# Designing a nanobody against a mycobacterial DUF732 protein

The target is a DUF732 domain-containing protein from Mycobacteriaceae.

Target sequence: MSLRSLARESAPAAIASAAAALVMAFGGAPHASAAPAPELEYLYNVMVRRHYNFPNSTEALNYGYGICDKVSRGESYGHLMGDLRSDLATSDEGEASYLMSYSVNLLCPQSIWQLRNSAAQYRPPAP

Starting nanobody, numbered sequentially along its chain: DVQLVESGGGLVQPGGSLRLSCAASGFTFSDYHMGWFRQAPGKEREFIGAIFGGSGIAYYAVSEKGRFTISRDNSKNTLYLQMNSLRPEDTAVYYCAARRKFSVSSSSPSYWDYWGQGTLVTVSS

Computed backbone of the complex, before any changes:
Amino acid sequence: MSLRSLARESAPAAIASAAAALVMAFGGAPHASAAPAPELEYLYNVMVRRHYNFPNSTEALNYGYGICDKVSRGESYGHLMGDLRSDLATSDEGEASYLMSYSVNLLCPQSIWQLRNSAAQYRPPAP
Amino acid sequence: DVQLVESGGGLVQPGGSLRLSCAASGFTFSDYHMGWFRQAPGKEREFIGAIFGGSGIAYYAVSEKGRFTISRDNSKNTLYLQMNSLRPEDTAVYYCAARRKFSVSSSSPSYWDYWGQGTLVTVSS
Repeated sequence: MSLRSLARESAPAAIASAAAALVMAFGGAPHASAAPAPELEYLYNVMVRRHYNFPNSTEALNYGYGICDKVSRGESYGHLMGDLRSDLATSDEGEASYLMSYSVNLLCPQSIWQLRNSAAQYRPPAP
Repeated sequence: DVQLVESGGGLVQPGGSLRLSCAASGFTFSDYHMGWFRQAPGKEREFIGAIFGGSGIAYYAVSEKGRFTISRDNSKNTLYLQMNSLRPEDTAVYYCAARRKFSVSSSSPSYWDYWGQGTLVTVSS
């Protein structure tokens, strides 16, 4: 009797590597109990626009802050690429880079230069 | 043959610590996210937390508030649960579980593909 793994592909794809040039738009309304605007923008982009298969906002935020911790500890863009492609079950580097970019730009902007510096040295495997 | 075998359960005093292990075989360990659940007598199976297969990023149910730490060693195909500041309410059978990377819900038992048989943890004086 064979045990069939139920694979739930995180989907897809479409990576706008153009950066998530996310503008922090403030509504001007009081935010008495709301999450900070960068966290809300992160959640919108990873759960709504791009449909990464995080089952809830807590898991999505924890993942993004986990990326932040790895960058702050010195993990390179190439290692993060491997980690995220493995977690997302994808060969699409754009999908992984989108998630990295949104995490660092919105959740830990103080680490942007660490990520950018190692990304500048990254060379994808030859075809 | 997928197997998940928990170990390290036993009797421990309140305030004590215990480390559970889950040995995995029959699948490529790093291809799976791993998690811990527990089931107290007469209660439903409760999600404790999980850890991603590639990155090693962990997340926890809110109720665990920093007393528990999940880790994994992909070179040993082993998942760990470090439990500190144990209380009688932590008495339960503890299960490890595996799910294929990225599933829709990590907190519901129905989305986990493989399960161990459980190890009993008893916290009492």

Nothing here has been measured; all structures and effects on binding are computed predictions.

## G53R and F102K

The binder's G53, in CDR2, grazes target D87, while its F102, in CDR3, rests against target N53, F54 and L88. Does the G53R/F102K variant bind more tightly than the starting design? Yes, more tightly, the model predicts. It becomes the template, the design on which further substitutions are made.

R53 hydrogen-bonds to the side chain and backbone of target S86 and touches A89, whereas K102 only brushes target L88 and A89. The pose shifts: binder H33 gains a hydrogen bond to the backbone of target D87, binder V104 meets target F54, and binder Y59 loses its hydrogen bond to target E59. The arginine's bonds may explain the gain, but neither substitution is tested alone.

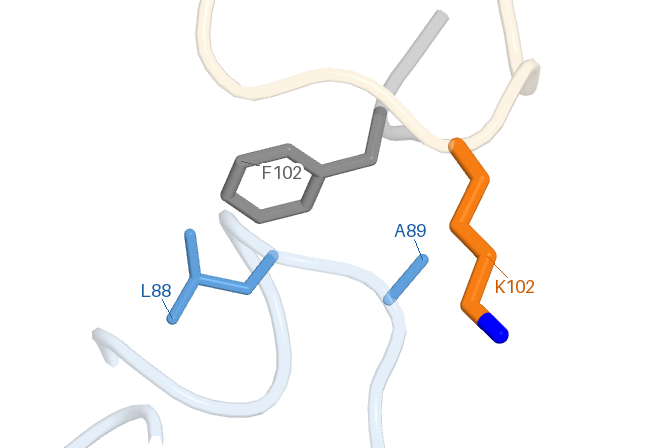
F102K beside target L88 and A89, with the old binder laid onto the new pose, the old side chain gray, the new one orange and target residues blue. Here and below, any dashes link polar atoms that lie close in one sampled model; a bond that most other predictions lack is treated as absent in the text.

## I57W and V104G

In CDR2, I57 lies along a target helix at Y63, G66, I67 and K70; in CDR3, V104 touches target Y52, F54 and L88. Is I57W/V104G an upgrade? No, a steep predicted downgrade.

The model cannot place this variant reliably. Tryptophan may be too bulky against the helix, and glycine gives up a hydrophobic side chain.

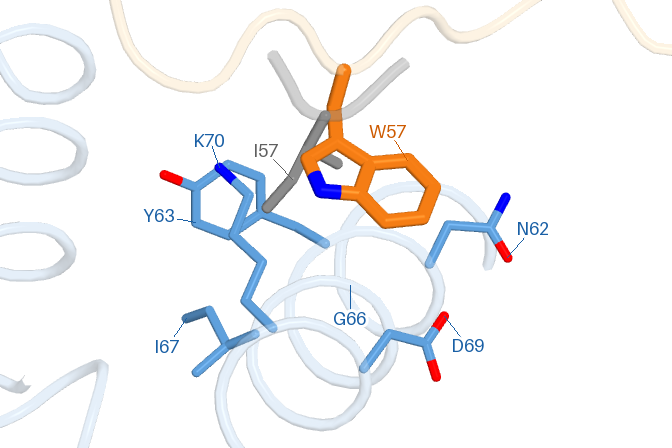
I57W near target Y63, G66, I67 and K70.

## S55L and V104N

S55, in CDR2, hydrogen-bonds to target K70 and D87 through its backbone, and to D87 through its hydroxyl. Binder V104 sits on a hydrophobic patch. Can S55L/V104N be regarded as beneficial for engaging the target? No, it is predicted to be highly detrimental.

No dependable pose emerges. Both changes plausibly mismatch their surroundings, putting a greasy leucine beside a carboxylate and a polar amide on nonpolar residues.

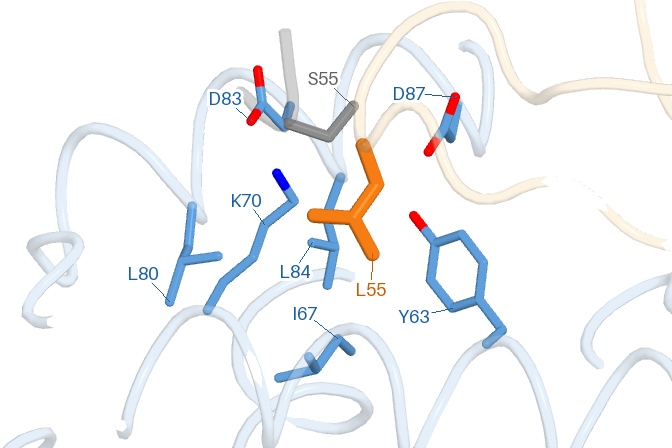
S55L near target K70, D83 and D87.

## F52L and S103A

F52, in CDR2, leans on target Y63 and D87, and S103, in CDR3, skims target N53. Is the F52L/S103A variant worse at binding than the template? Yes, it is computed to be worse.

Its placement is uncertain. Since S103 makes so little contact, losing the aromatic ring seems the likelier cause.

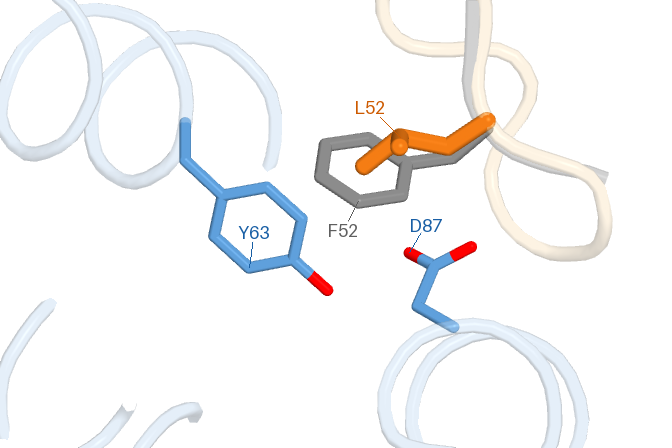
F52L beside target Y63 and D87.

## R53Y and S55M

Binder R53 hydrogen-bonds to target S86, and binder S55 to target K70 and D87. Does the R53Y/S55M variant bind more tightly than the template? No, far less tightly, by prediction.

The new contacts are unresolved. Methionine cannot replace serine's hydroxyl, and tyrosine may fail to reproduce arginine's bonds.

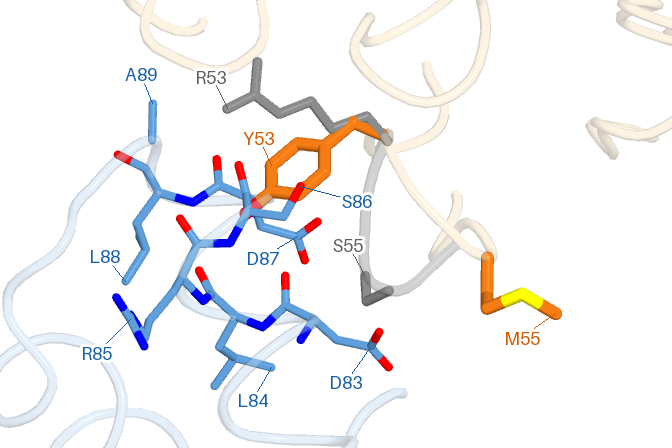
S55M and R53Y laid onto the template's pose, near target D83, S86, D87 and A89.

## R53H and G54R

Next to R53 and its hold on target S86, the binder's G54 makes a backbone hydrogen bond to target D87. Is R53H/G54R an upgrade? No, the model sees a large downgrade.

It finds no convincing pose. Histidine may be too short to reach target S86, and arginine at binder position 54 may crowd the helix.

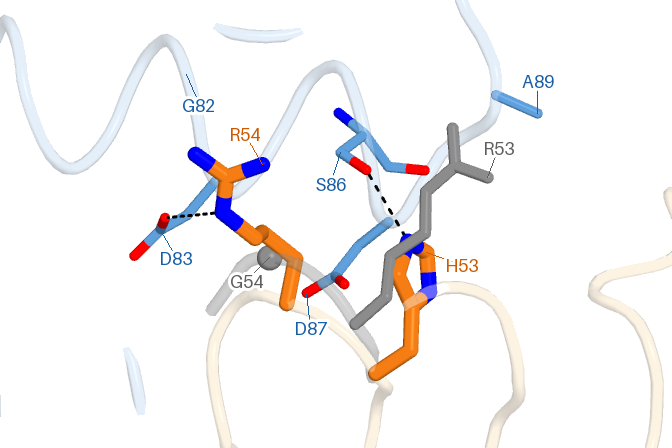
R53H and G54R near target D83, S86 and D87.

## F52Y and R53W

The ring of binder F52 meets target Y63 and D87, while binder R53 reaches target S86 and A89. Is F52Y/R53W beneficial for engaging the target? No, it is expected to be very detrimental.

Without a trustworthy structure, the two effects are hard to separate. Tyrosine adds only a hydroxyl, whereas tryptophan replaces a flexible, charged hydrogen-bond donor with a rigid bulk, arguably the greater disruption.

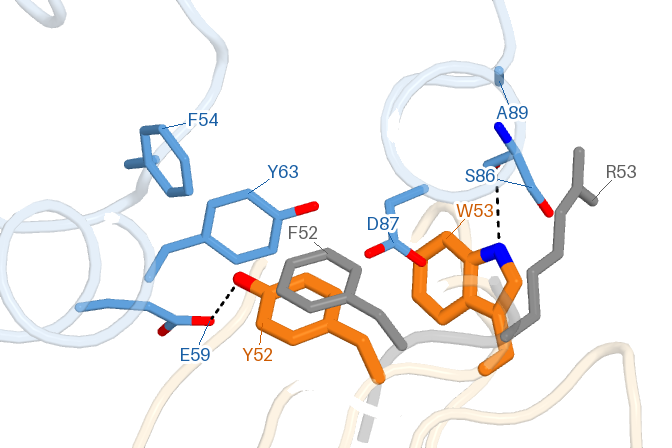
R53W and F52Y near target E59, Y63, S86 and D87.

## F52K

Here lysine replaces the binder ring that lies against target Y63 and D87. Is the F52K variant worse at binding than the template? Yes, much worse in the prediction.

No clear binding mode is found. A positive charge might seem to suit target D87, but this lone substitution suggests that the position needs aromatic packing more.

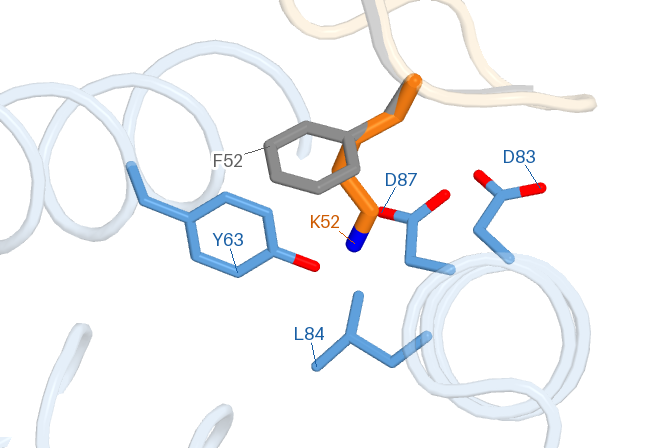
F52K laid onto the template's pose, near target Y63, D83, L84 and D87.

## R53W and G54R

Binder R53 and G54 hydrogen-bond to target S86 and D87, respectively. Does the R53W/G54R variant bind more tightly than the template? No, its modelled binding is far weaker.

The pose is doubtful. Each substitution has already appeared in another losing pair, and either could disturb the close fit of CDR2 against the helix.

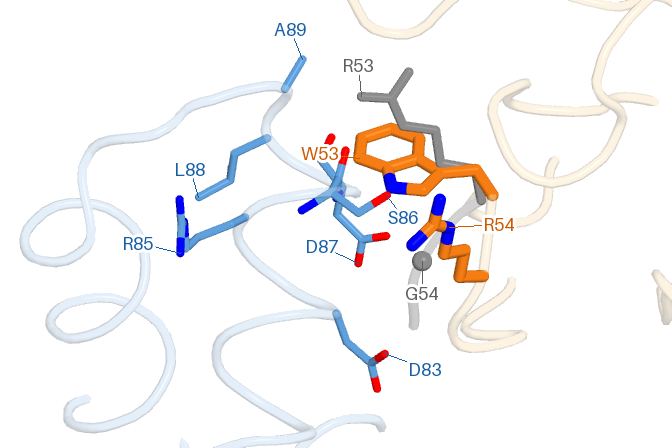
R53W and G54R laid onto the template's pose, near target D83, S86 and D87.

## R53T and S55D

Binder R53 engages target S86, and the hydroxyl of binder S55 bonds to target D87. Is R53T/S55D an upgrade? No, a severe downgrade is predicted.

The model offers no firm contacts. Aspartate would probably be repelled by target D83 and D87, and threonine lacks arginine's reach and charge.

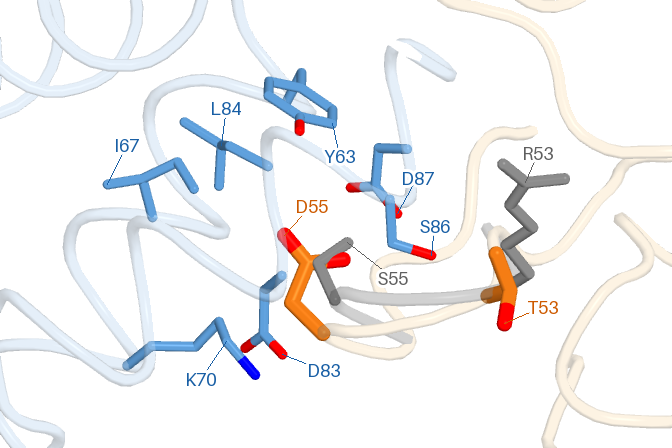
S55D and R53T laid onto the template's pose, near target K70, D83, S86 and D87.

## G54Y

Binder G54, having no side chain, holds target D87 through its backbone. Can G54Y be considered beneficial for engagement? No, it is computed to be strongly detrimental.

The variant cannot be positioned with confidence. A large ring probably does not fit where the loop runs so close to the target.

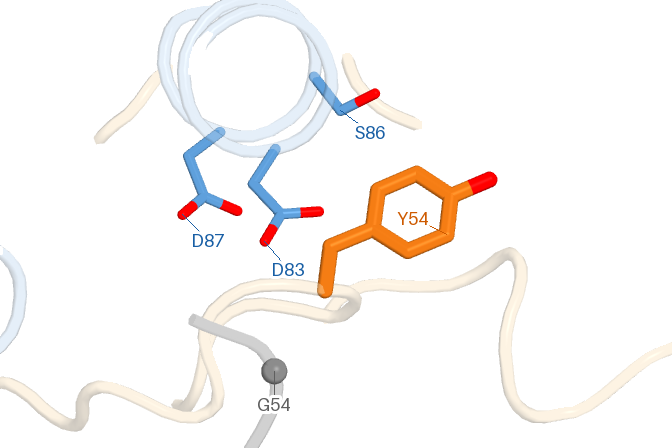
G54Y beside target D83, S86 and D87.

## I57S

Binder I57 covers target Y63, G66, I67 and K70. Is the I57S variant worse at binding than the template? Yes, it is predicted to be far worse.

Its structure remains unsettled. Target G66 likely leaves a shallow hollow in the helix surface, which isoleucine fills but neither small, polar serine nor bulky tryptophan would match.

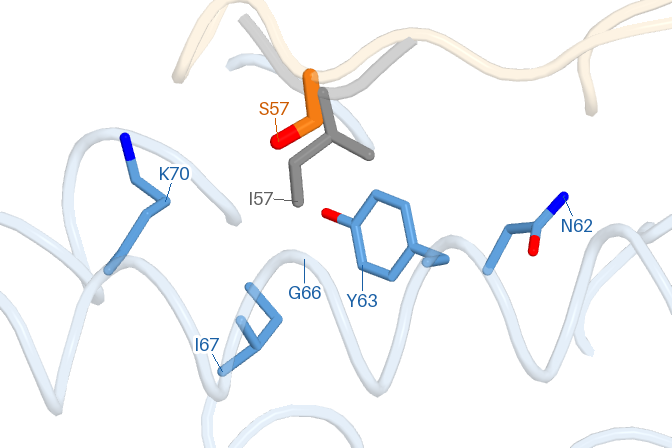
I57S laid onto the template's pose, near target Y63, G66, I67 and K70.

## Y59T and S105K

Y59, in CDR2, rests on target E59, and S105, in CDR3, lightly touches the target loop at N53, F54 and P55. Does the Y59T/S105K variant bind more tightly than the template? No, much less tightly, according to the model.

There is no reliable pose to inspect. Threonine may lose the ring's packing, or lysine may crowd the target loop.

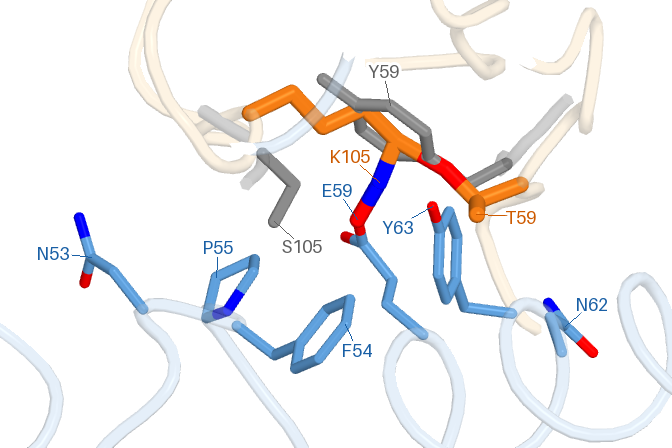
S105K and Y59T near target N53, F54, P55 and E59.

## F52Y and Y59F

Binder F52 contacts target Y63 and D87, and binder Y59 contacts target E59. Is F52Y/Y59F, which in effect moves a hydroxyl between two rings, an upgrade? Yes, a large predicted upgrade, and the variant becomes the template.

Y52 keeps the ring's contacts and adds a hydrogen bond to target E59. F59 spreads across target T58, E59 and N62. Elsewhere, binder K102 settles against target L88, and binder H33 loses its bond to the backbone of target D87.

The gain plausibly comes from giving the target's carboxylate a donor while the other ring packs more broadly, though the credit cannot be divided. The result also points to R53W as the trouble in F52Y/R53W.

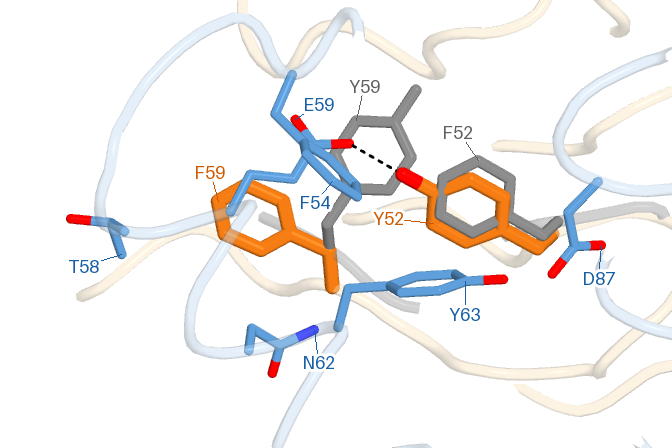
F52Y and Y59F near target T58, E59, N62, Y63 and D87.

## S30D and F59Y

S30, in CDR1, only just reaches target S86, while binder F59 lies over target T58, E59 and N62. Can S30D/F59Y be regarded as beneficial? No, it is modelled as detrimental.

D30 makes no lasting contact, and Y59 keeps only target E59. The reduced packing suggests that phenylalanine fits better here, although the added negative charge may also cost something.

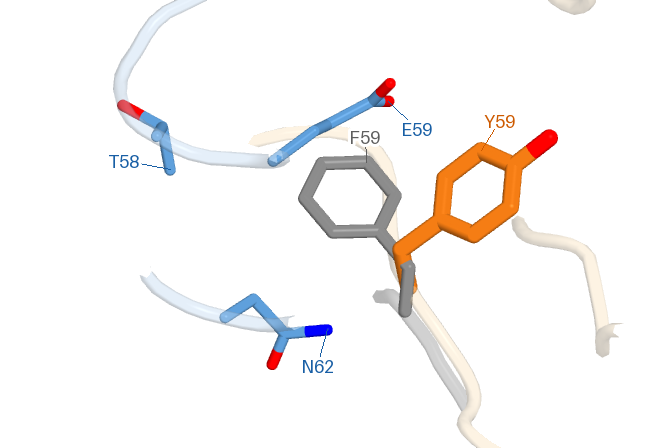
F59Y beside target T58, E59 and N62.

## G54S

Serine now replaces binder G54, whose backbone bonds to target D87. Is the G54S variant worse at binding than the template? No, it is predicted to be better, and it is carried forward.

S54 keeps the backbone bond and also touches and hydrogen-bonds to target D83. Binder R53 loses its packing against target S86 but retains its hydrogen bonds. Serine appears small enough to fit where tyrosine does not, while offering a donor to a nearby carboxylate.

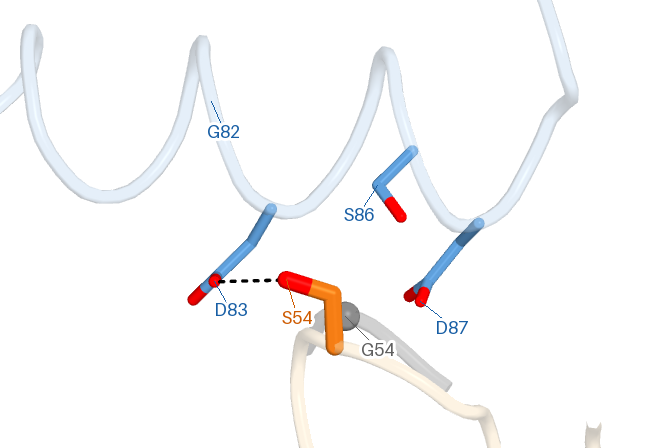
G54S near target G82, D83, S86 and D87.

## S54N and I57Y

Binder S54 bonds to target D83 and D87, and binder I57 sits against target Y63, G66 and K70. Does the S54N/I57Y variant bind more tightly than the template? No, it is expected to bind far less tightly.

The model settles on no credible arrangement. Both substitutions enlarge residues in apparently snug positions, so either may be responsible.

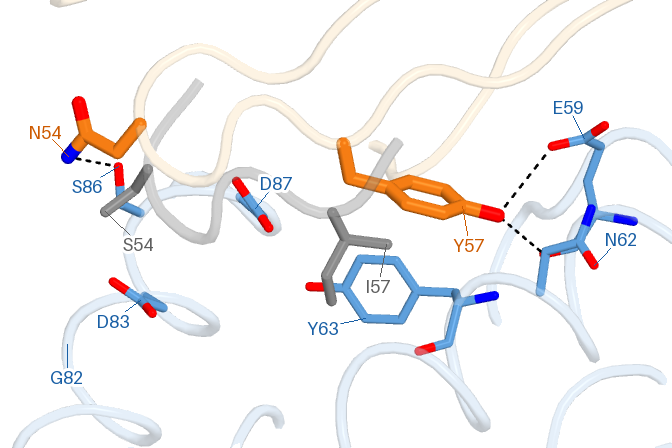
I57Y and S54N near target N62, Y63, D83 and D87.

## What this target wants from a binder

The best design carries F52Y, G53R, G54S, Y59F and F102K. Its interface is confidently modelled, and its predicted binding is far better than that of the starting nanobody.

Final sequence: DVQLVESGGGLVQPGGSLRLSCAASGFTFSDYHMGWFRQAPGKEREFIGAIYRSSGIAFYAVSEKGRFTISRDNSKNTLYLQMNSLRPEDTAVYYCAARRKKSVSSSSPSYWDYWGQGTLVTVSS

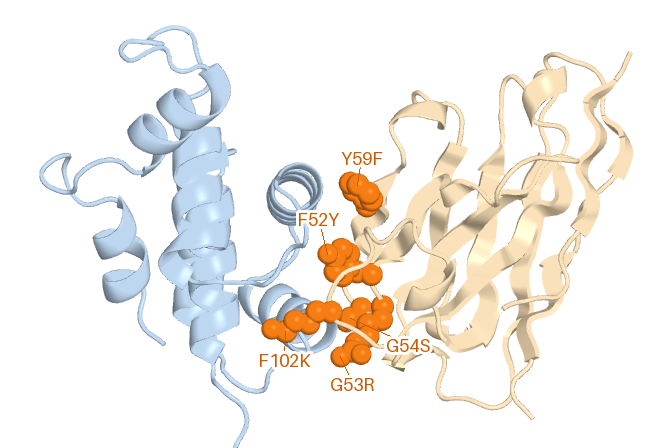
The final complex, with the target pale blue, the binder pale orange and side chains that differ from the start shown as orange spheres.

The predictions favor an interface carried by CDR2, with hydrogen-bond donors facing an acidic target helix. The binder's long R53 reaches target S86, and its small S54 and S55 engage target D83, D87 and K70.

Against the target helix from T58 to K70, they favor closely fitted packing: a tyrosine at binder position 52 that meets target Y63 and bonds to E59, a medium-sized hydrophobic isoleucine at position 57, and a phenylalanine at position 59. CDR3 adds modelled support, with K102 forming a salt bridge to target E95 and S105 bonding to target N56 and E59, though neither position is tested alone.

The predictions disfavor lysine in place of the ring at binder position 52, a large ring at 54 and a small polar residue at 57. Paired substitutions also argue, less directly, against replacing R53, enlarging I57, or making S55 hydrophobic or acidic.